Designing a minibinder against a DUF6188 family protein

Our target is a DUF6188 family protein from Intrasporangium, with this sequence: MIPSLSDKVLEIAKLDFALMLWTEDNWQITLAGDAVIRRPDHVAERVDTTAQEDQPPESVRALIGRKITGLSVSDRGDLTLSLDDIVIECPVGVDYESWQLNGPRGEIIVCGPGGRLTEWGPRRD

The minibinder we start from is this: MEFSPAMEEAQRIVVEILEARQNGGQISKETYRKYDKVLESMSPEELEEVKKFKREWMARRRAAR

Co-folded model of the target and the binder:
Amino acid sequence: MIPSLSDKVLEIAKLDFALMLWTEDNWQITLAGDAVIRRPDHVAERVDTTAQEDQPPESVRALIGRKITGLSVSDRGDLTLSLDDIVIECPVGVDYESWQLNGPRGEIIVCGPGGRLTEWGPRRD
Amino acid sequence: MEFSPAMEEAQRIVVEILEARQNGGQISKETYRKYDKVLESMSPEELEEVKKFKREWMARRRAAR
């Protein structure tokens, strides 16, 4: 159900009313809920996903070039993305979609309000 | 001053991005690279206008629900 994104490399990271991440092979991860970035020797940093930033914070820019080492979704719908020792958490929300995954073959997974997952694809062409 | 071609292009891309997100669609890397390139050509005043356009678009969507 949830795709393994392990070993994929992030190429682009944007903060544009969501934390938006693209891998080199065209997976897109969109975290529209309250995202938190955790690094071992840093205070946890909340990402303001309601903002639009021309120059995102250093914690977001530091994600570019990193390899995904894990992606998991809790029973409630909370998403956890691991990039070696960096962990990004996006809890499920109640009013809007919290996160979504889009794949290069038309794969779509959307975490709706309350943790309801909706899945489409891949395309058959 | 009248809208420049760059401002019109930026607004079209903003609508494309926001509509894709509302519908769960993928936003291509090419779309965001094109957007960034258009924004790089803009003055600070133009950049503020793009941000205002985006905020107004989002506000209309919430109101229309």

Everything we say here about structures and binding comes from computational prediction, and none of it from measurement.

Where V14A+R61L is made, the binder's predicted affinity climbs above that of the starting design. Neither position keeps a steady contact with the target, before or after. Elsewhere, the backbone of binder Lys51 gains a hydrogen bond to target Gln52, so any benefit is probably indirect. We carry both mutations forward, and this variant becomes the current lead.

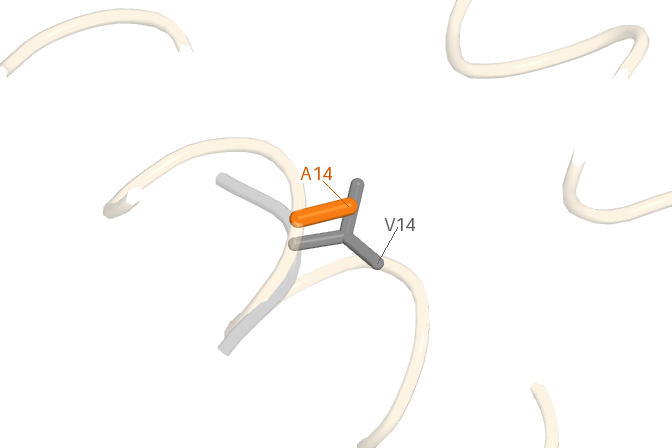
Here is V14A, with no target residue near enough to draw; close-ups show the old side chain in gray, the new one in orange and target residues in blue. Each close-up shows one of several predicted models, with close polar atoms joined by dashes; the description keeps to bonds found in a majority of the models.

The I17V+K51M+K54F variant is predicted to engage the target far less strongly than the current lead does. In the lead, binder Lys54 forms a salt bridge with target Asp16 and lies against Phe17 and Gln52. Binder Lys51 also meets that glutamine, while binder Ile17 only grazes the aspartate. The variant cannot be placed reliably on the target. Losing the salt bridge is a plausible cause, though we cannot separate the three mutations.

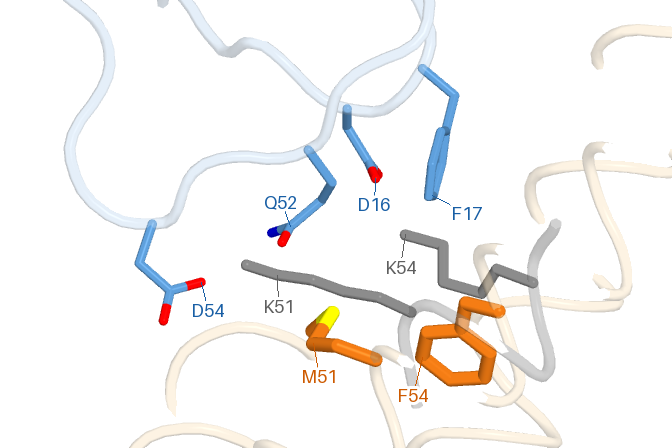
K54F and K51M appear with target Asp16, Phe17, Gln52 and Asp54.

Now the change is K29E+Y32I, and the predicted outcome is a decline in binding. Binder Lys29 normally pairs with target Glu11, rests against Ile12 and Trp22, and hydrogen-bonds to Asn26 and the Thr23 backbone. Binder Tyr32 covers target Met20 and Trp22 and hydrogen-bonds to Asp16. We have no trustworthy structure for the variant, but glutamate would likely repel target Glu11, and isoleucine offers neither tyrosine's ring nor its hydroxyl.

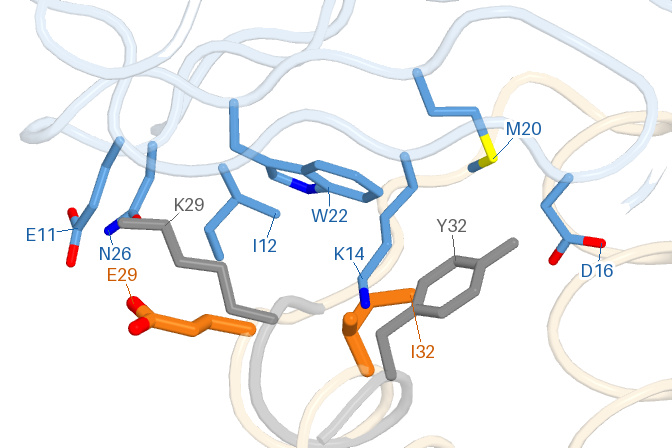
K29E and Y32I are shown among target Glu11, Asp16, Met20, Trp22 and Asn26.

Evaluating R21D+K54L, we find much weaker predicted binding than for the current lead. Binder Arg21 had hydrogen-bonded to the backbone of target Asp16 and Phe17 and leaned on Phe17 and Met20. The variant has no dependable bound arrangement. It removes two positive charges near target Asp16 and adds a negative one, which probably suits that acidic spot poorly.

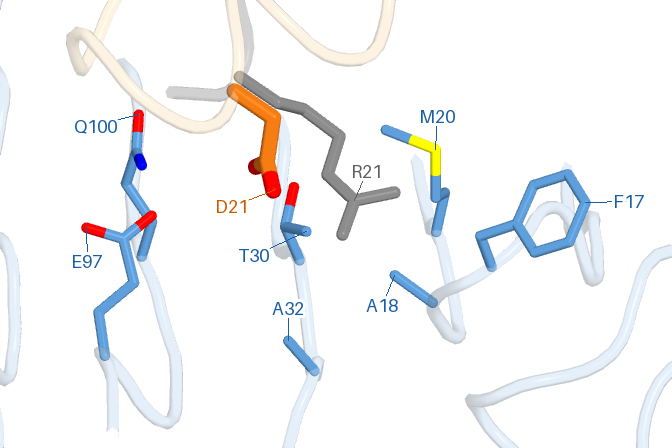
R21D is drawn with target Phe17, Ala18, Met20, Thr30 and Glu97.

K29H+K51H+R62W renders the binder far less potent at binding in the prediction, and leaves its position on the target uncertain. Histidine is shorter than lysine and mostly uncharged, so it is unlikely to preserve the link from binder Lys29 to target Glu11. The contacts of binder Lys51 with target Gln52, and of binder Arg62 with target Tyr96, may suffer too.

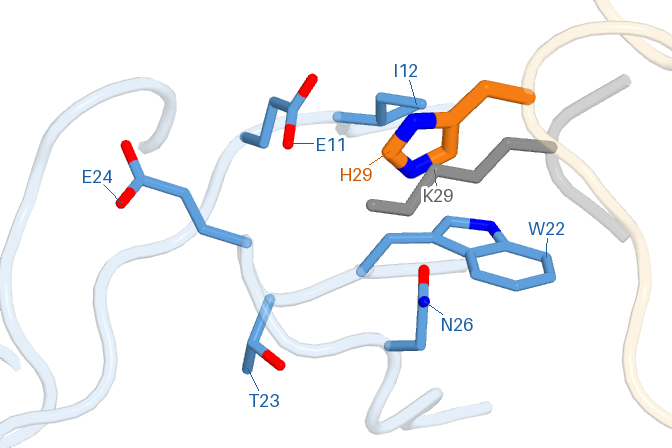
K29H appears beside target Glu11, Ile12, Trp22, Thr23 and Asn26.

What Y32F+K51M does to predicted binding is weaken it. The binder's new phenylalanine still lies against target Met20 and Trp22, but without the hydroxyl it loses the hydrogen bond to Asp16. Binder Met51 still touches target Gln52, although the backbone hydrogen bond there disappears. Much of the packing survives, which suggests that one or both of these polar links matter.

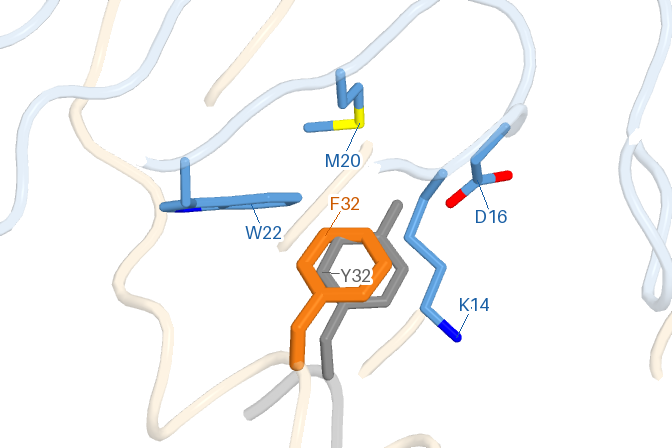
Y32F is shown with target Lys14, Asp16, Met20 and Trp22.

With L18Y+I27F in place, predicted affinity is roughly preserved. Binder Tyr18 keeps the leucine's contact with target Phe17 and adds a hydrogen bond to Asp16. Binder Phe27 spreads across target Met20, Trp22 and Gln28, but gives up the backbone hydrogen bonds that isoleucine made to the last two. Contacts around target Phe17 and Tyr96 also shift. Gains and losses may cancel, and the current lead stays.

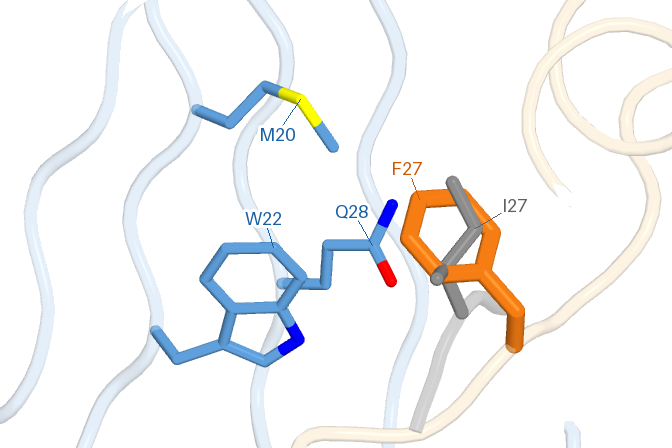
I27F is drawn against target Met20, Trp22 and Gln28.

The R21Y+K54H variant is expected to hold the target far less strongly than the current lead, and no convincing complex emerges. Once again, both the binder arginine that bonds to the target backbone and the binder lysine that pairs with target Asp16 are gone. The replacement rings probably cannot reproduce the reach and charge of those side chains, but we cannot tell which loss matters more.

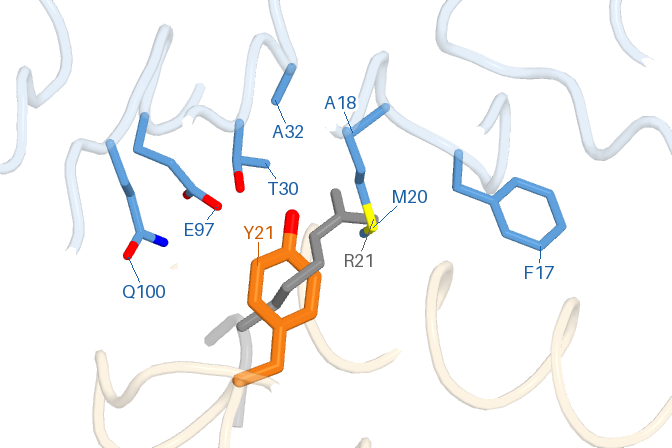
R21Y appears with target Phe17, Ala18, Met20, Thr30 and Gln100.

The binder next receives S4T+Q26T, and the computed outcome is an improvement. Binder position 4 makes no lasting target contact in either form. In the binder's loop, Gln26 had hydrogen-bonded to the backbone of target Asn26 and pressed against Gln28 and Asn102, whereas threonine only brushes those last two. The contacts do not explain the gain. Both mutations join the current lead.

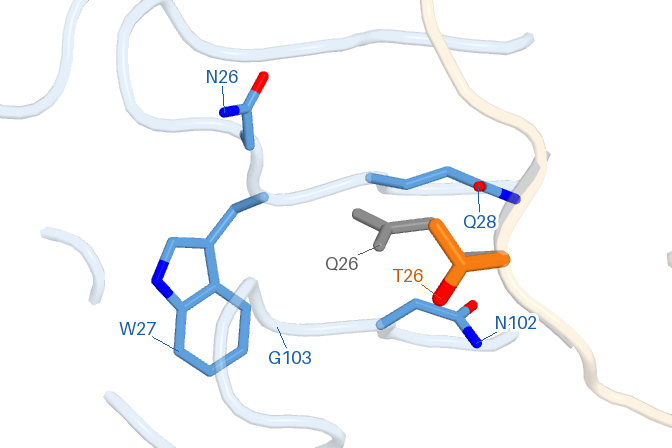
Q26T is shown near target Asn26, Gln28 and Asn102.

When we evaluate R21L+G25E, it is predicted to bind more strongly than the current lead. Binder Leu21 gives up arginine's hydrogen bonds and sits lightly by target Phe17, Ala18 and Met20, a nonpolar patch that plausibly suits it. Binder position 25 makes only glancing contact before and after, but its neighbor Gly24 gains a backbone hydrogen bond to target Gln100. Binder Lys54 loses touch with target Gln52, as does binder Arg55 with target Phe17. We keep both mutations. Arginine at binder position 21 thus looks dispensable, and the earlier losses may reflect unsuitable replacements there or the accompanying removal of Lys54.

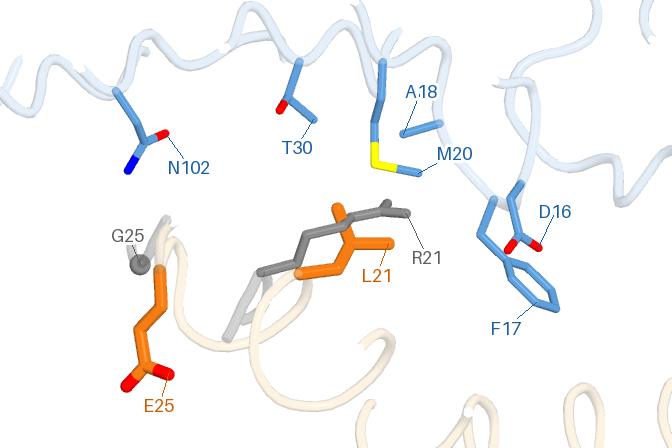
R21L and G25E appear with target Asp16, Phe17, Ala18, Met20 and Asn102.

T26M+I27V makes the binder less potent in its modelled binding. Binder Met26 lies more fully against target Gln28 and Asn102 than threonine did. Binder Val27 keeps isoleucine's contact with target Trp22 and its backbone hydrogen bonds to Trp22 and Gln28, and binder Leu21 settles against target Ala18. Nothing here accounts for the decline, and we keep neither mutation.

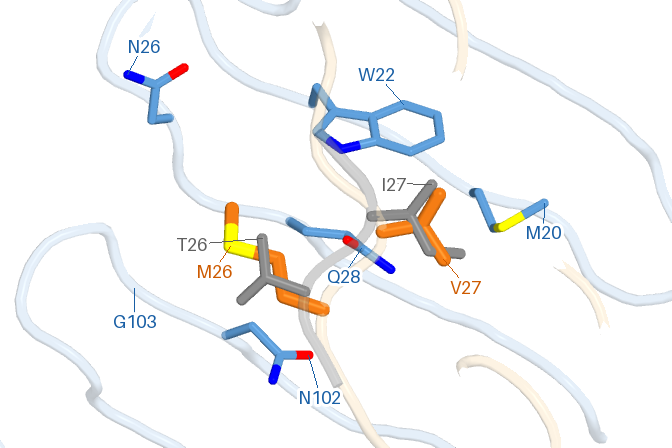
I27V and T26M are drawn with target Met20, Trp22, Gln28 and Asn102.

The effect of N23A+I27V+L47V on predicted binding is to weaken it greatly. Binder Val27 again preserves the contacts with target Trp22 and Gln28. Binder position 23 has no steady partner on the target either way, and binder Val47 just reaches target Asp54, which leucine did not. The interface offers no clear explanation, so the cause may lie within the binder.

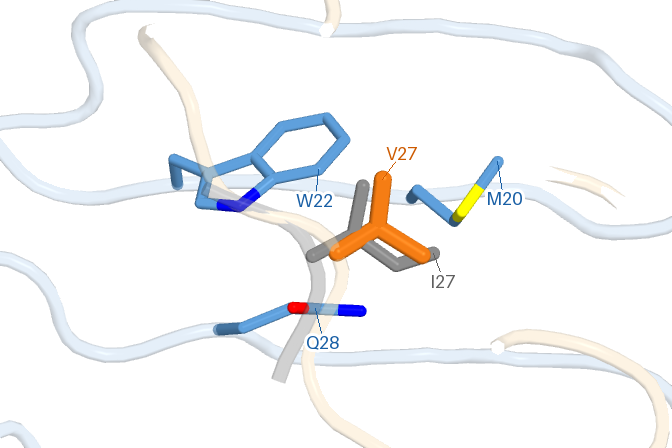
I27V is shown beside target Met20, Trp22 and Gln28.

Where I27Q+D36E is made, predicted affinity falls sharply. Binder Gln27 retains the backbone hydrogen bonds, but its side chain leaves target Trp22 for Met20 and Gln28. Binder Glu36 keeps the salt bridge that aspartate made with target Lys14. A polar amide may be a poor partner for this largely hydrophobic patch, or the longer acid may fit less comfortably.

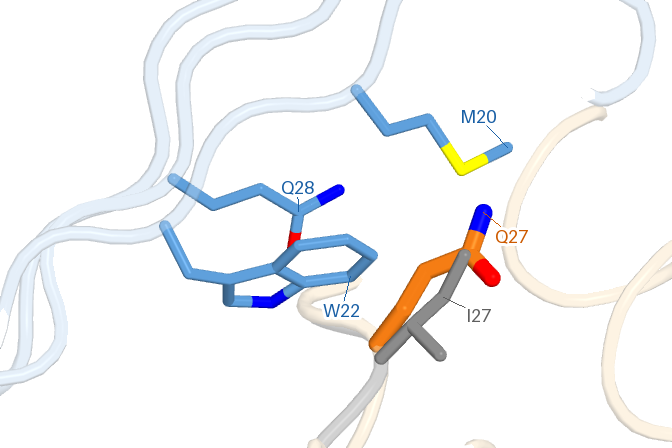
I27Q appears with target Met20, Trp22 and Gln28.

The I13Y+I27V+L47V variant is predicted to engage the target more strongly than the current lead, and takes its place. Binder Val27 now nestles against target Met20 and Gln28 as well as Trp22, with its backbone bonds intact, and binder Val47 skims target Asp54. Binder Leu21 closes on target Met20, while binder Arg65 loses a salt bridge to target Glu97. Compare this with N23A+I27V+L47V, made from the same lead. The difference lies in gaining Tyr13, keeping Asn23, or both, yet neither binder position steadily contacts the target.

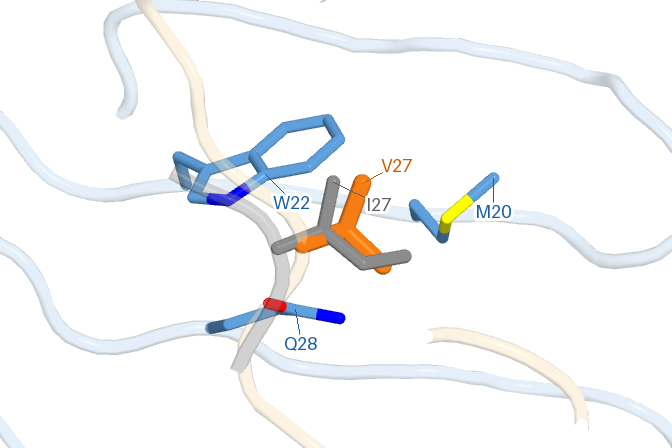
I27V is drawn next to target Met20, Trp22 and Gln28.

Now the change is E2P+T26M+L39V, and predicted binding is essentially unchanged. Binder position 2 stays out of contact, and binder Val39 loses leucine's faint touch on target Asp54. Binder Met26 lies along target Gln28, Asn102 and Gly103, making more contact than threonine does. Again, a variant with extra contact here shows no advantage, and the current lead stands.

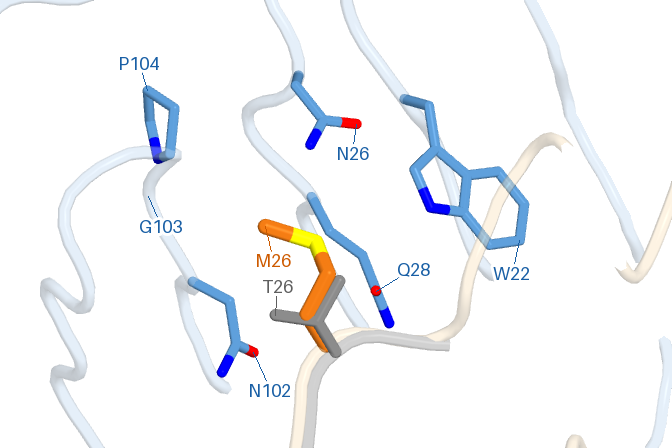
T26M is shown with target Asn26, Gln28, Asn102 and Gly103.

On evaluation, F3L+I17L+L39V is predicted to bind more strongly than the current lead. None of the new side chains holds a steady target contact, and all that disappears is the slight touch of binder Leu39 on target Asp54. These hydrophobic swaps may adjust the binder's own packing, although the contacts cannot tell us. All three are carried forward.

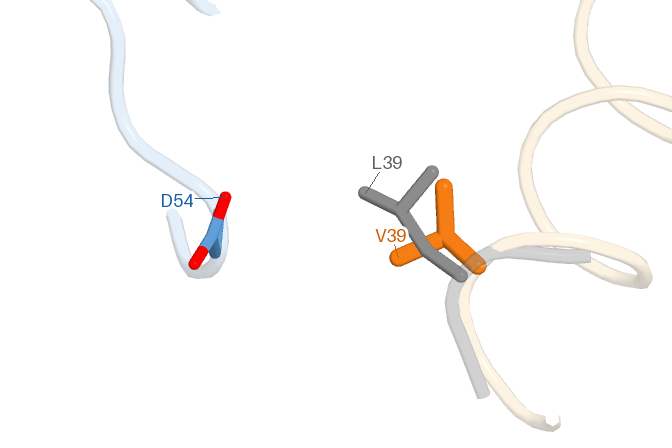
L39V appears with target Asp54.

D36E+K54Q leaves the binder far less potent in its computed binding. Binder Glu36 still pairs with target Lys14. Binder Gln54 stays against target Phe17 and hydrogen-bonds to Gln52, but the salt bridge to Asp16 is gone, and binder Leu21 comes away from target Met20. The lost charge pair fits the other steep declines without binder Lys54. However, D36E also appeared in an earlier large loss, so it may share the blame.

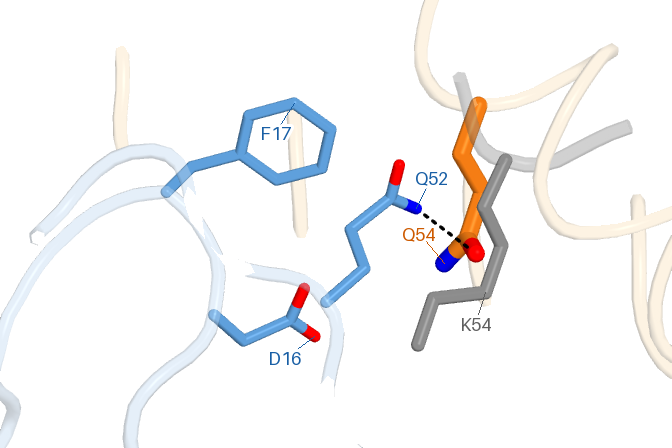
K54Q is drawn with target Asp16, Phe17 and Gln52.

What T26H+D36Y does to predicted binding is weaken it severely. Binder His26 gains a hydrogen bond to the backbone of target Asn26 and closer contact with Gln28 and Asn102. Binder Tyr36, though, loses the salt bridge to target Lys14 and only grazes Asp16 and Glu53, while binder Lys29 loses its hydrogen bonds to target Thr23 and Asn26. Disruption along the binder's second helix is the likelier cause.

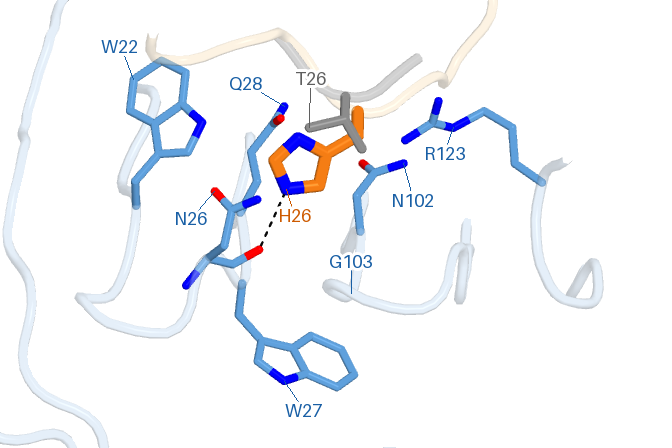
T26H is shown among target Trp22, Asn26, Gln28 and Asn102.

Our best design overall is therefore the lead that took up F3L+I17L+L39V. It is predicted to bind far better than the starting design, with a confidently modelled interface, and this is its sequence: MELTPAMEEAQRYAVELLEALQNGETVSKETYRKYDKVVESMSPEEVEEVKKFKREWMARLRAAR

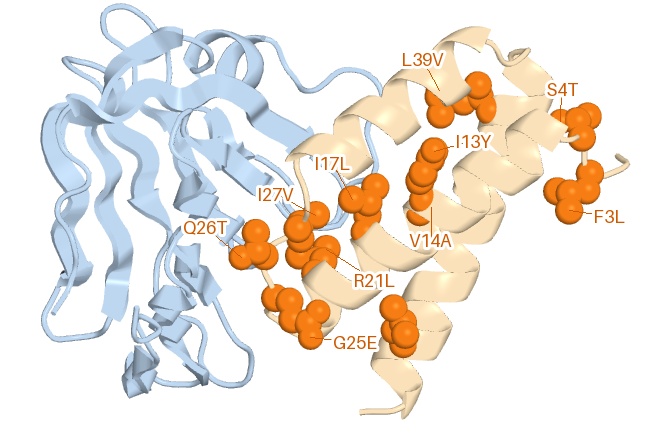
The whole final complex shows the target in pale blue and the binder in pale orange, with side chains that differ from the start as orange spheres.

So what does this target want from a binder? The predictions favor nonpolar cover over target Phe17, Ala18, Met20 and Trp22. Binder Leu18 and Met58 meet the phenylalanine, binder Leu21 meets the alanine and methionine, and binder Val27 and Tyr32 lie over the methionine and tryptophan. At binder position 27 the favored choice is a branched aliphatic residue that preserves the backbone hydrogen bonds to target Trp22 and Gln28. At position 32 it is tyrosine, whose hydroxyl reaches target Asp16. Binder Gly24 adds backbone bonds to target Gln100 and Asn102.

Around that center, the predictions favor matched charges: binder Lys29 and Arg33 with target Glu11, binder Asp36 with target Lys14, and binder Lys54 with target Asp16. Every variant that replaces binder Lys29, Tyr32, Asp36 or Lys54 is predicted to bind more weakly, though always with other mutations alongside. The predictions thus argue against disturbing those residues or putting a polar side chain at binder position 27, and they show no clear reward for a larger one at position 26. Finally, they favor some changes away from the interface, so the binder's supporting residues deserve attention as well.